Mutating a minibinder against the ribonuclease VapC

Target, VapC from Lentisphaeria: MVTNGFLVDTDIIIRHLRGRQGSEIATKLITENLDEIKISVITVSELYAGVKGIAEETQLNKFLDVFEELPVDLEIAAKAGYFKNKWYSSHGSGLADCLIAATADHHKLTLVTGNFKHFPMLEDKLKVDE

Starting design, an 87-residue minibinder: MSEEAERVLDLLIEAAEKYENGKEIREEVARILRENEEVKKVLKDPKSLDDLIKAVKERVKEARDRGDMDKVYMLGQILKILKKQLQ

Structure prediction before any mutation:
Amino acid sequence: MVTNGFLVDTDIIIRHLRGRQGSEIATKLITENLDEIKISVITVSELYAGVKGIAEETQLNKFLDVFEELPVDLEIAAKAGYFKNKWYSSHGSGLADCLIAATADHHKLTLVTGNFKHFPMLEDKLKVDE
Amino acid sequence: MSEEAERVLDLLIEAAEKYENGKEIREEVARILRENEEVKKVLKDPKSLDDLIKAVKERVKEARDRGDMDKVYMLGQILKILKKQLQ
């Protein structure tokens, strides 16, 4: 049931923007749900860190302008710290993943990702297969 | 879809196509919603609004299928504004 919308993880957006393996599935999911997608500011940071050149930056700017970006406030930050404390040793869940997970949990969003193993703290998630 | 709703669809798309910048698109569409009485009337009718949203989504599919992602994102701006009217 998709009533609260989607938080789309960094890997899915990269697949969509760069047109590599899995891009058709990612593009279909994104374009069919344009009005229900939100993006973590952590994902925004990761995307800009990976930009290569002016053309790619322009493409990213156009993409991000369509979607609501969700900030990290104190409550989300604290939740992410708790997730990392609980899951880092067993699943290698880094702080960035924990912040994304905390954002999804806080806003009751379905996380869309190809990396299910990085998000053991979430039940409400959708895997994008290659 | 009514003839009025089709005119509104065409008007919004034509207005948005004048700009490449999402902010300018949003400002122009918002101006139309504020100032155009036919647009206001169509958007207040739930059936017409629903039909319009579906028509925009179909245009998104068409643009996607031909690889025109700039148009997909422009239509996305319109779609979000229309969906906001349901609230």

The site was a largely helical face of the target, where H16, T27, T31, L34, F63 and V66 lay among the charged E32, D35, K62 and D65. The binder met it mainly with helices 4 and 5. All structures and effects described here were computed, and none was measured by experiment. Every mutation was in the binder, and each candidate was built from and compared with the working design, the best one up to that point.

The first candidate was R26->Q, in helix 2, where the arginine formed a salt bridge with target D65. Predicted affinity turned out about the same, and the starting design was kept. The glutamine hydrogen-bonded to the backbone of D65, while binder Q77 traded a hydrogen bond to D65 for packing against D65 and V66. The salt bridge seemed replaceable.

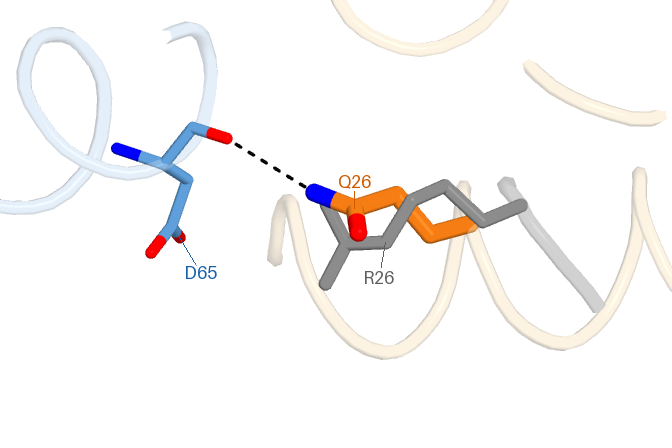
R26->Q beside target D65, with the old side chain in gray, the new one in orange and target residues in blue. Throughout, dashed lines are the polar contacts of just the one model drawn; only those that persist from model to model count as bonds in the text.

Next came K57->R + Q77->N. K57, in helix 4, only grazed target D35, and Q77, in helix 5, hydrogen-bonded to the side chain and backbone of target D65. This variant showed improved predicted binding and became the working design. R57 formed a salt bridge with D35, while the shorter N77 drew back from D65. Around it, binder G22 and R26 gained hydrogen bonds to D65 and binder K80 settled against target V66, although the R26 salt bridge and the contact of binder V72 with target T31 were lost. Either mutation, or both, could have supplied the gain.

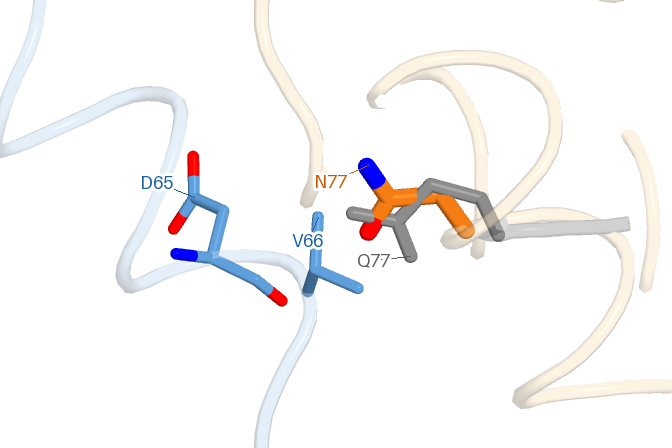
Q77->N with target D65 and V66.

N21->Y changed a loop residue that lay at the fringe of target D65. The binder bearing it was predicted to engage the target about as tightly as the working design, which stayed in place. The tyrosine only brushed target K62, and a new salt bridge from binder E20 to K62 brought no evident benefit.

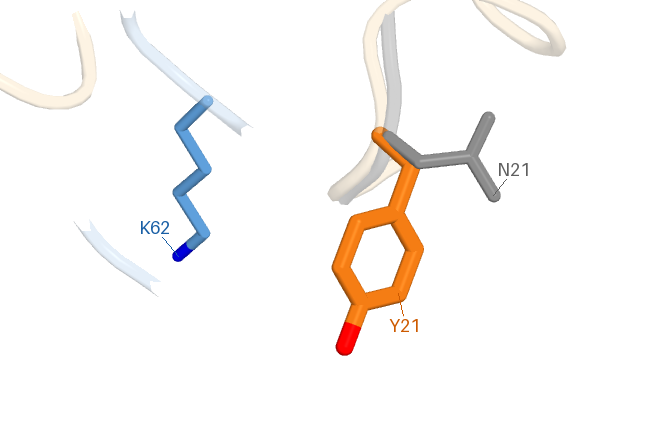
N21->Y near target K62.

R64->E reversed a charge in helix 4. The arginine lay against target T27, K28 and T31, hydrogen-bonded to T31 and paired with E32. With the glutamate, affinity was expected to fall, and the mutation was dropped. E64 still touched T27 and T31 but made neither polar interaction, probably because a shorter, acidic side chain could not pair with the acidic E32.

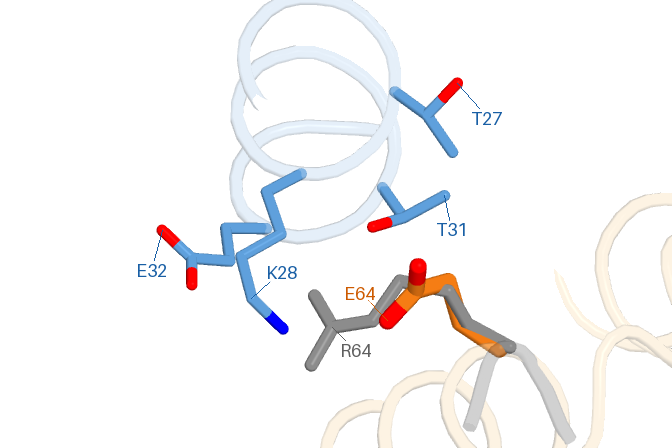
R64->E with target T27, K28, T31 and E32.

K61->L replaced a helix 4 lysine that had no lasting contact with the target. This binder was predicted to stick better than the working design and took its place. The leucine rested against target T31 and E32, while binder V60 lost its contact with T31. A compact nonpolar side chain probably covered the threonine methyl group and the glutamate's carbon stem better than a mobile lysine had.

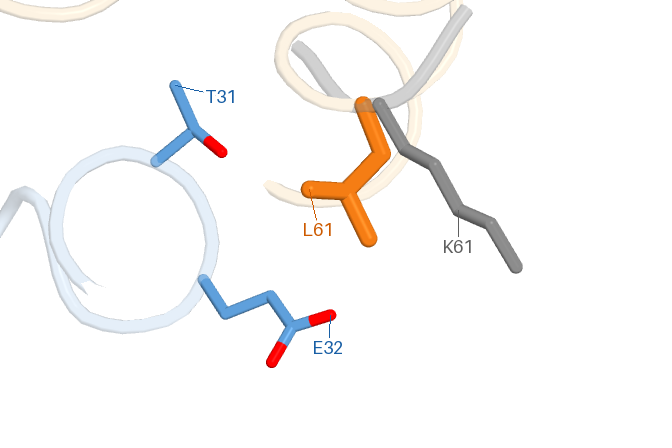
K61->L with target T31 and E32.

In N77->Q + K80->S, both in helix 5, the asparagine had only skimmed target D65 and V66, whereas the lysine leaned on V66 and hydrogen-bonded to the backbone of target D65 and F67. Modelled binding deteriorated, and the pair was discarded. Q77 pressed against D65 and V66, but S80 hardly reached V66 and made neither backbone bond. Serine was likely too short, though the glutamine may have shared the blame.

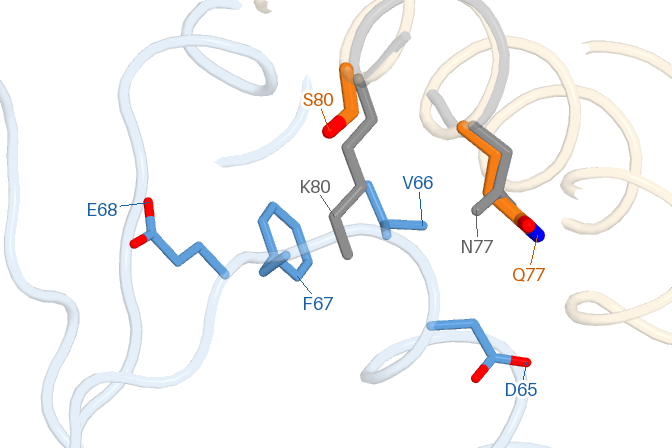
N77->Q + K80->S with target D65, V66, F67 and E68.

K40->R altered a helix 3 residue that lay away from the target. Computed affinity turned out essentially unchanged, and K40 was retained. The arginine found no partner either, as suited a conservative change outside the interface.

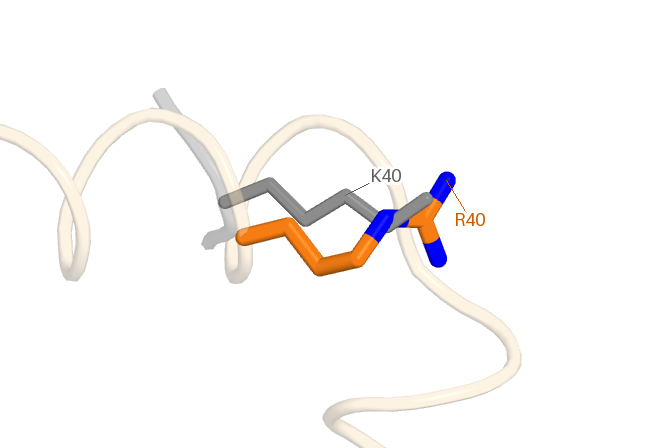
K40->R, with no target residue close enough to be drawn.

Y73->D replaced a helix 5 tyrosine that hydrogen-bonded to target H16 and nestled against target K62, F63 and V66. The variant showed reduced predicted binding and was set aside. The aspartate kept only the V66 contact. It presumably left the ring's space unfilled and put a charge beside nonpolar side chains.

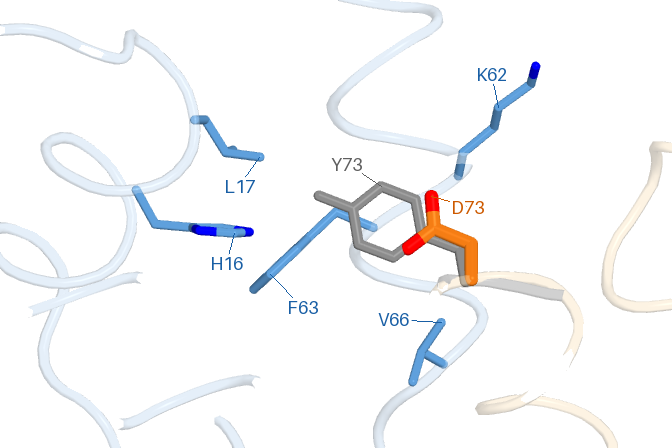
Y73->D with target H16, L17, K62, F63 and V66.

R64->F + Y73->F changed both the arginine that bonded to target T31 and E32 and the tyrosine that bonded to target H16. This binder was predicted to engage the target far less tightly than the working design and was rejected. No reliable binding arrangement emerged, so its contacts could not be read. Phenylalanine could supply neither residue's polar bonds, a plausible cause, but the two effects could not be separated.

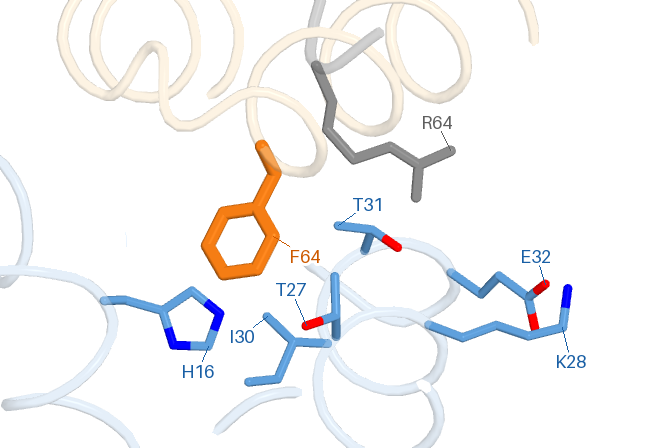
R64->F with target H16, T27, K28, I30, T31 and E32.

K23->R + K83->E followed. K23, in helix 2, made glancing contact with target D65, and K83, in helix 5, lay against target D35 in a salt bridge. With both mutations, affinity was expected to fall, so neither was kept. R23 remained as peripheral as the lysine, while E83 placed its negative charge next to D35. That switch from attraction to repulsion was the likelier cause.

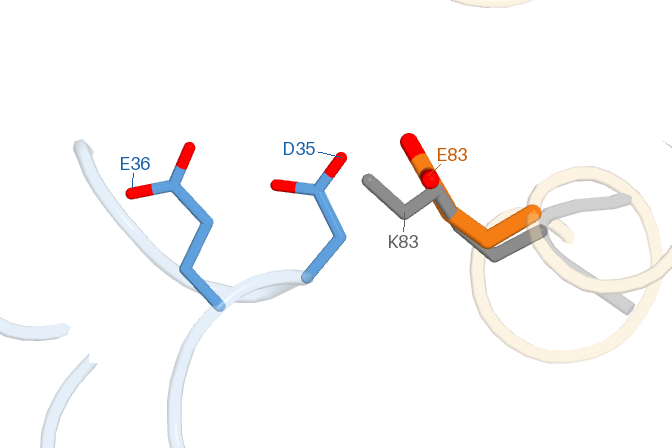
K83->E with target D35 and E36.

N77->Q was then tried alone, at the asparagine that lightly touched target D65 and V66. The binder was predicted to stick worse than the working design, and N77 stayed. The glutamine regained its hydrogen bonds to D65 and the binder's R26 salt bridge returned, but binder K80 lost its hold on target V66 and the F67 backbone. The shorter residue seemed to help by letting K80 seat itself, which suggested that Q77->N had contributed to the earlier gain.

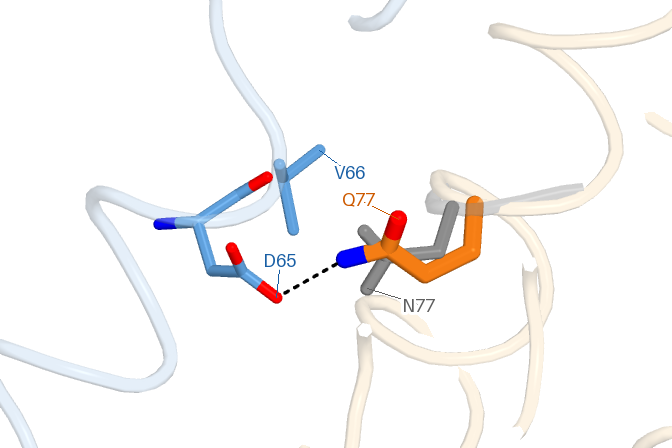
N77->Q with target D65 and V66.

L61->Q + R64->L changed the leucine that covered target T31 and E32, along with the arginine that bonded to both and touched T27. Modelled binding deteriorated sharply, and the working design stood. Q61 made no persistent contact, and L64 touched only T31. Together the mutations probably stripped this patch of much of its nonpolar cover as well as its polar bonds.

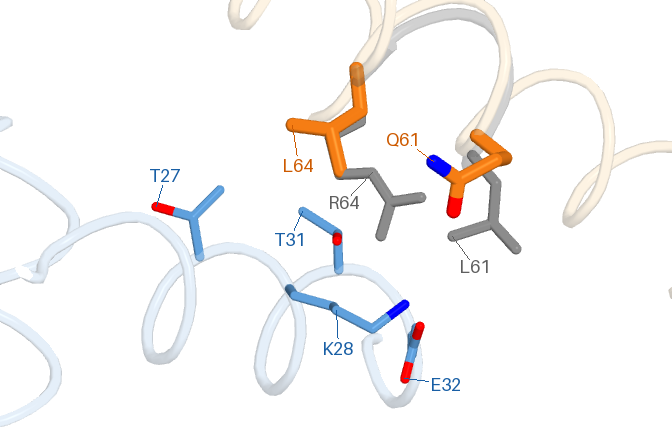
L61->Q + R64->L with target T27, K28, T31 and E32.

D70->S replaced a helix 5 aspartate that formed a salt bridge with target K62. Predicted affinity turned out much the same, and the mutation was not adopted. The serine had no stable contact with the target, so the bridge apparently added little, as often happens with charge pairs exposed to water.

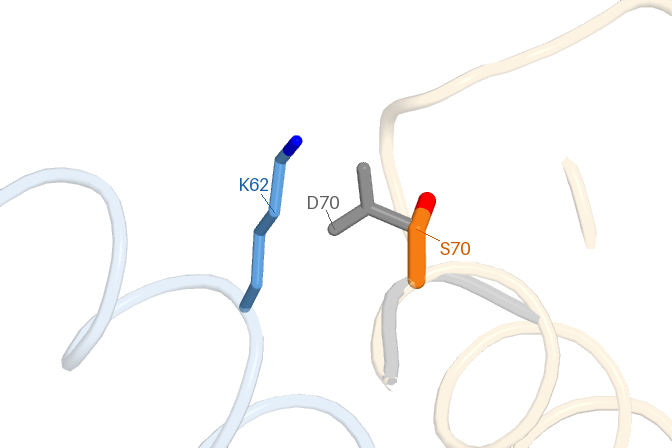
D70->S with target K62.

K23->T + G76->S altered two residues with only faint contacts, K23 with target D65 and G76, in helix 5, with target L34 and V66. The variant showed greatly reduced predicted binding and was discarded. T23 stayed marginal, but S76 pressed on V66 and the surrounding contacts shifted. Binder L79 moved from target D35 to L34, binder K80 moved a backbone bond from target D65 to V66, and binder L61 lost target E32. Even a serine may have been too bulky here, though it was not tested alone.

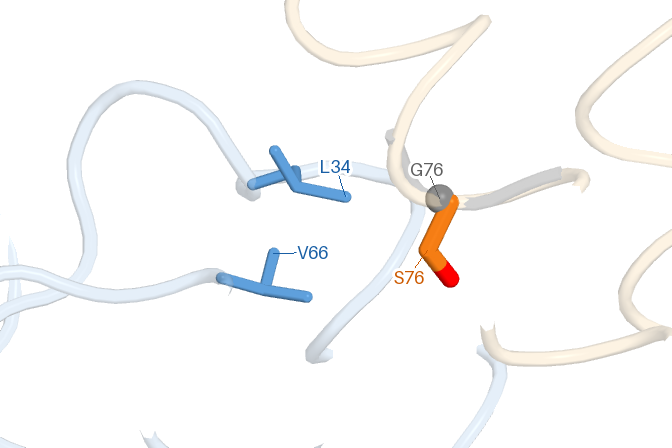
G76->S with target L34 and V66, the old binder laid onto the new pose.

R57->Y + Y73->F replaced the arginine paired with target D35 and the tyrosine that bonded to target H16 and lay against K62, F63 and V66. This binder was predicted to engage the target much less tightly than the working design and was not kept. It could not be placed on the target with any certainty. Both candidates containing Y73->F had now fared this way, which cast suspicion on the lost hydroxyl, but each had also given up an arginine salt bridge.

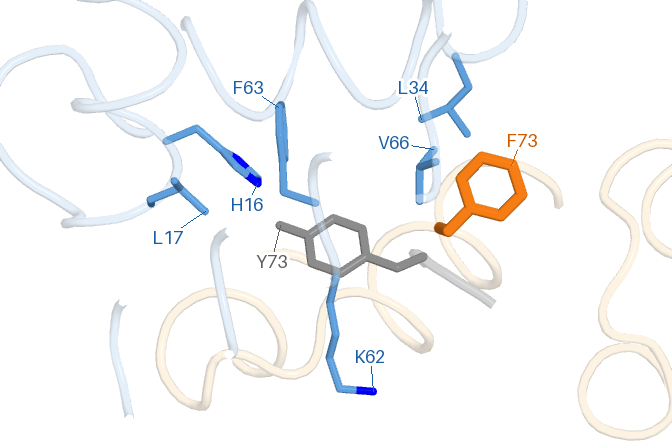
Y73->F with target H16, L17, L34, K62, F63 and V66.

K80->P replaced the lysine that lay along target V66 and bonded to the D65 and F67 backbone. With proline there, affinity was expected to fall, and the lysine was retained. P80 made no sustained contact, and a new hydrogen bond from binder K83 to the target D35 backbone did not compensate. Proline had no donor for the lost bonds and may also have strained helix 5.

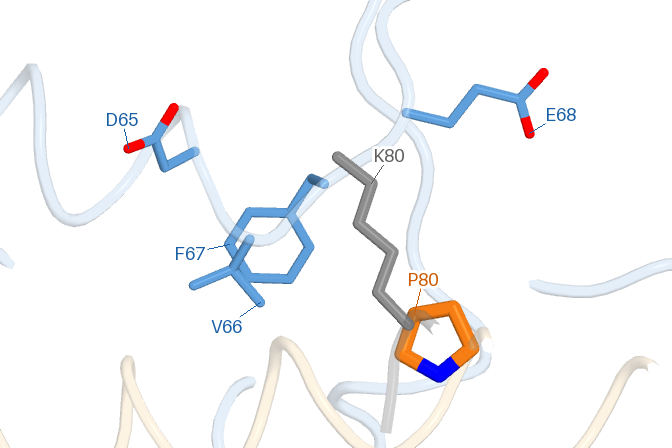
K80->P with target D65, V66, F67 and E68.

N21->R + K80->R changed the loop asparagine, which by then had no regular target contact, and the same lysine that gripped the target's D65 and F67 backbone. This binder was predicted to stick better than the working design and replaced it. R21 lay against target N61 and formed a salt bridge with D65. R80 preserved both backbone bonds but gave up the packing against V66. The new contacts pointed to R21, whose charge could pair with D65 as a tyrosine could not, although neither mutation was tested separately.

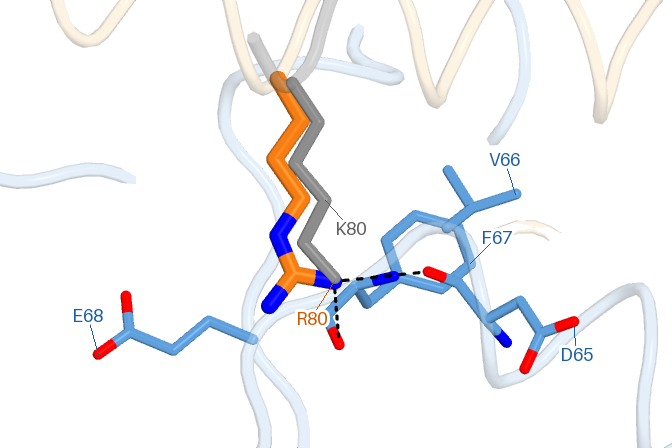
K80->R with target D65, V66, F67 and E68.

D70->Q again changed the aspartate paired with target K62. Modelled binding remained comparable, and D70 was kept. The glutamine only grazed K62, which, like the serine result, suggested that this salt bridge was dispensable.

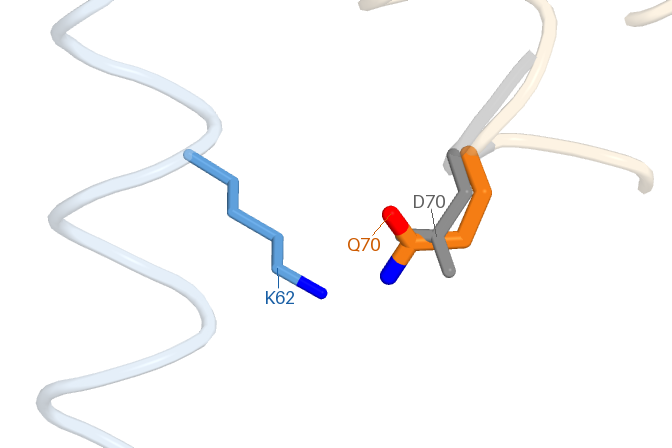
D70->Q with target K62.

The best design overall carried N21->R + K57->R + K61->L + Q77->N + K80->R. It was predicted to bind far better than the starting design, and its interface was modelled with confidence.

Final design: MSEEAERVLDLLIEAAEKYERGKEIREEVARILRENEEVKKVLKDPKSLDDLIKAVRERVLEARDRGDMDKVYMLGNILRILKKQLQ

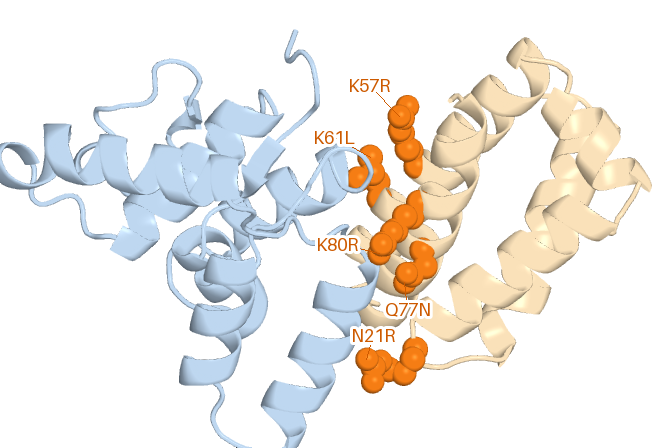
The whole final complex, with the target in pale blue, the binder in pale orange and the side chains that differ from the start as orange spheres.

The predictions favored a binder that met this target's acidic residues with long, basic side chains: R64 at target E32, R57 and K83 at D35, and R21 at D65, although only R64 was tested by a single mutation. They favored leucine at binder position 61 to cover target T31 and E32, and tyrosine at 73 to lie against target K62, F63 and V66 while bonding to H16. Position 80 suited a long donor, lysine or arginine, that could reach the target backbone at D65 and F67. Nearby, asparagine did better than glutamine at 77, and glycine appeared the safer choice at 76. Binder positions 26, 40 and 70 tolerated the substitutions tried. The predictions argued against acids facing target E32 or D35, against replacing R64 or Y73, and against serine or proline at 80.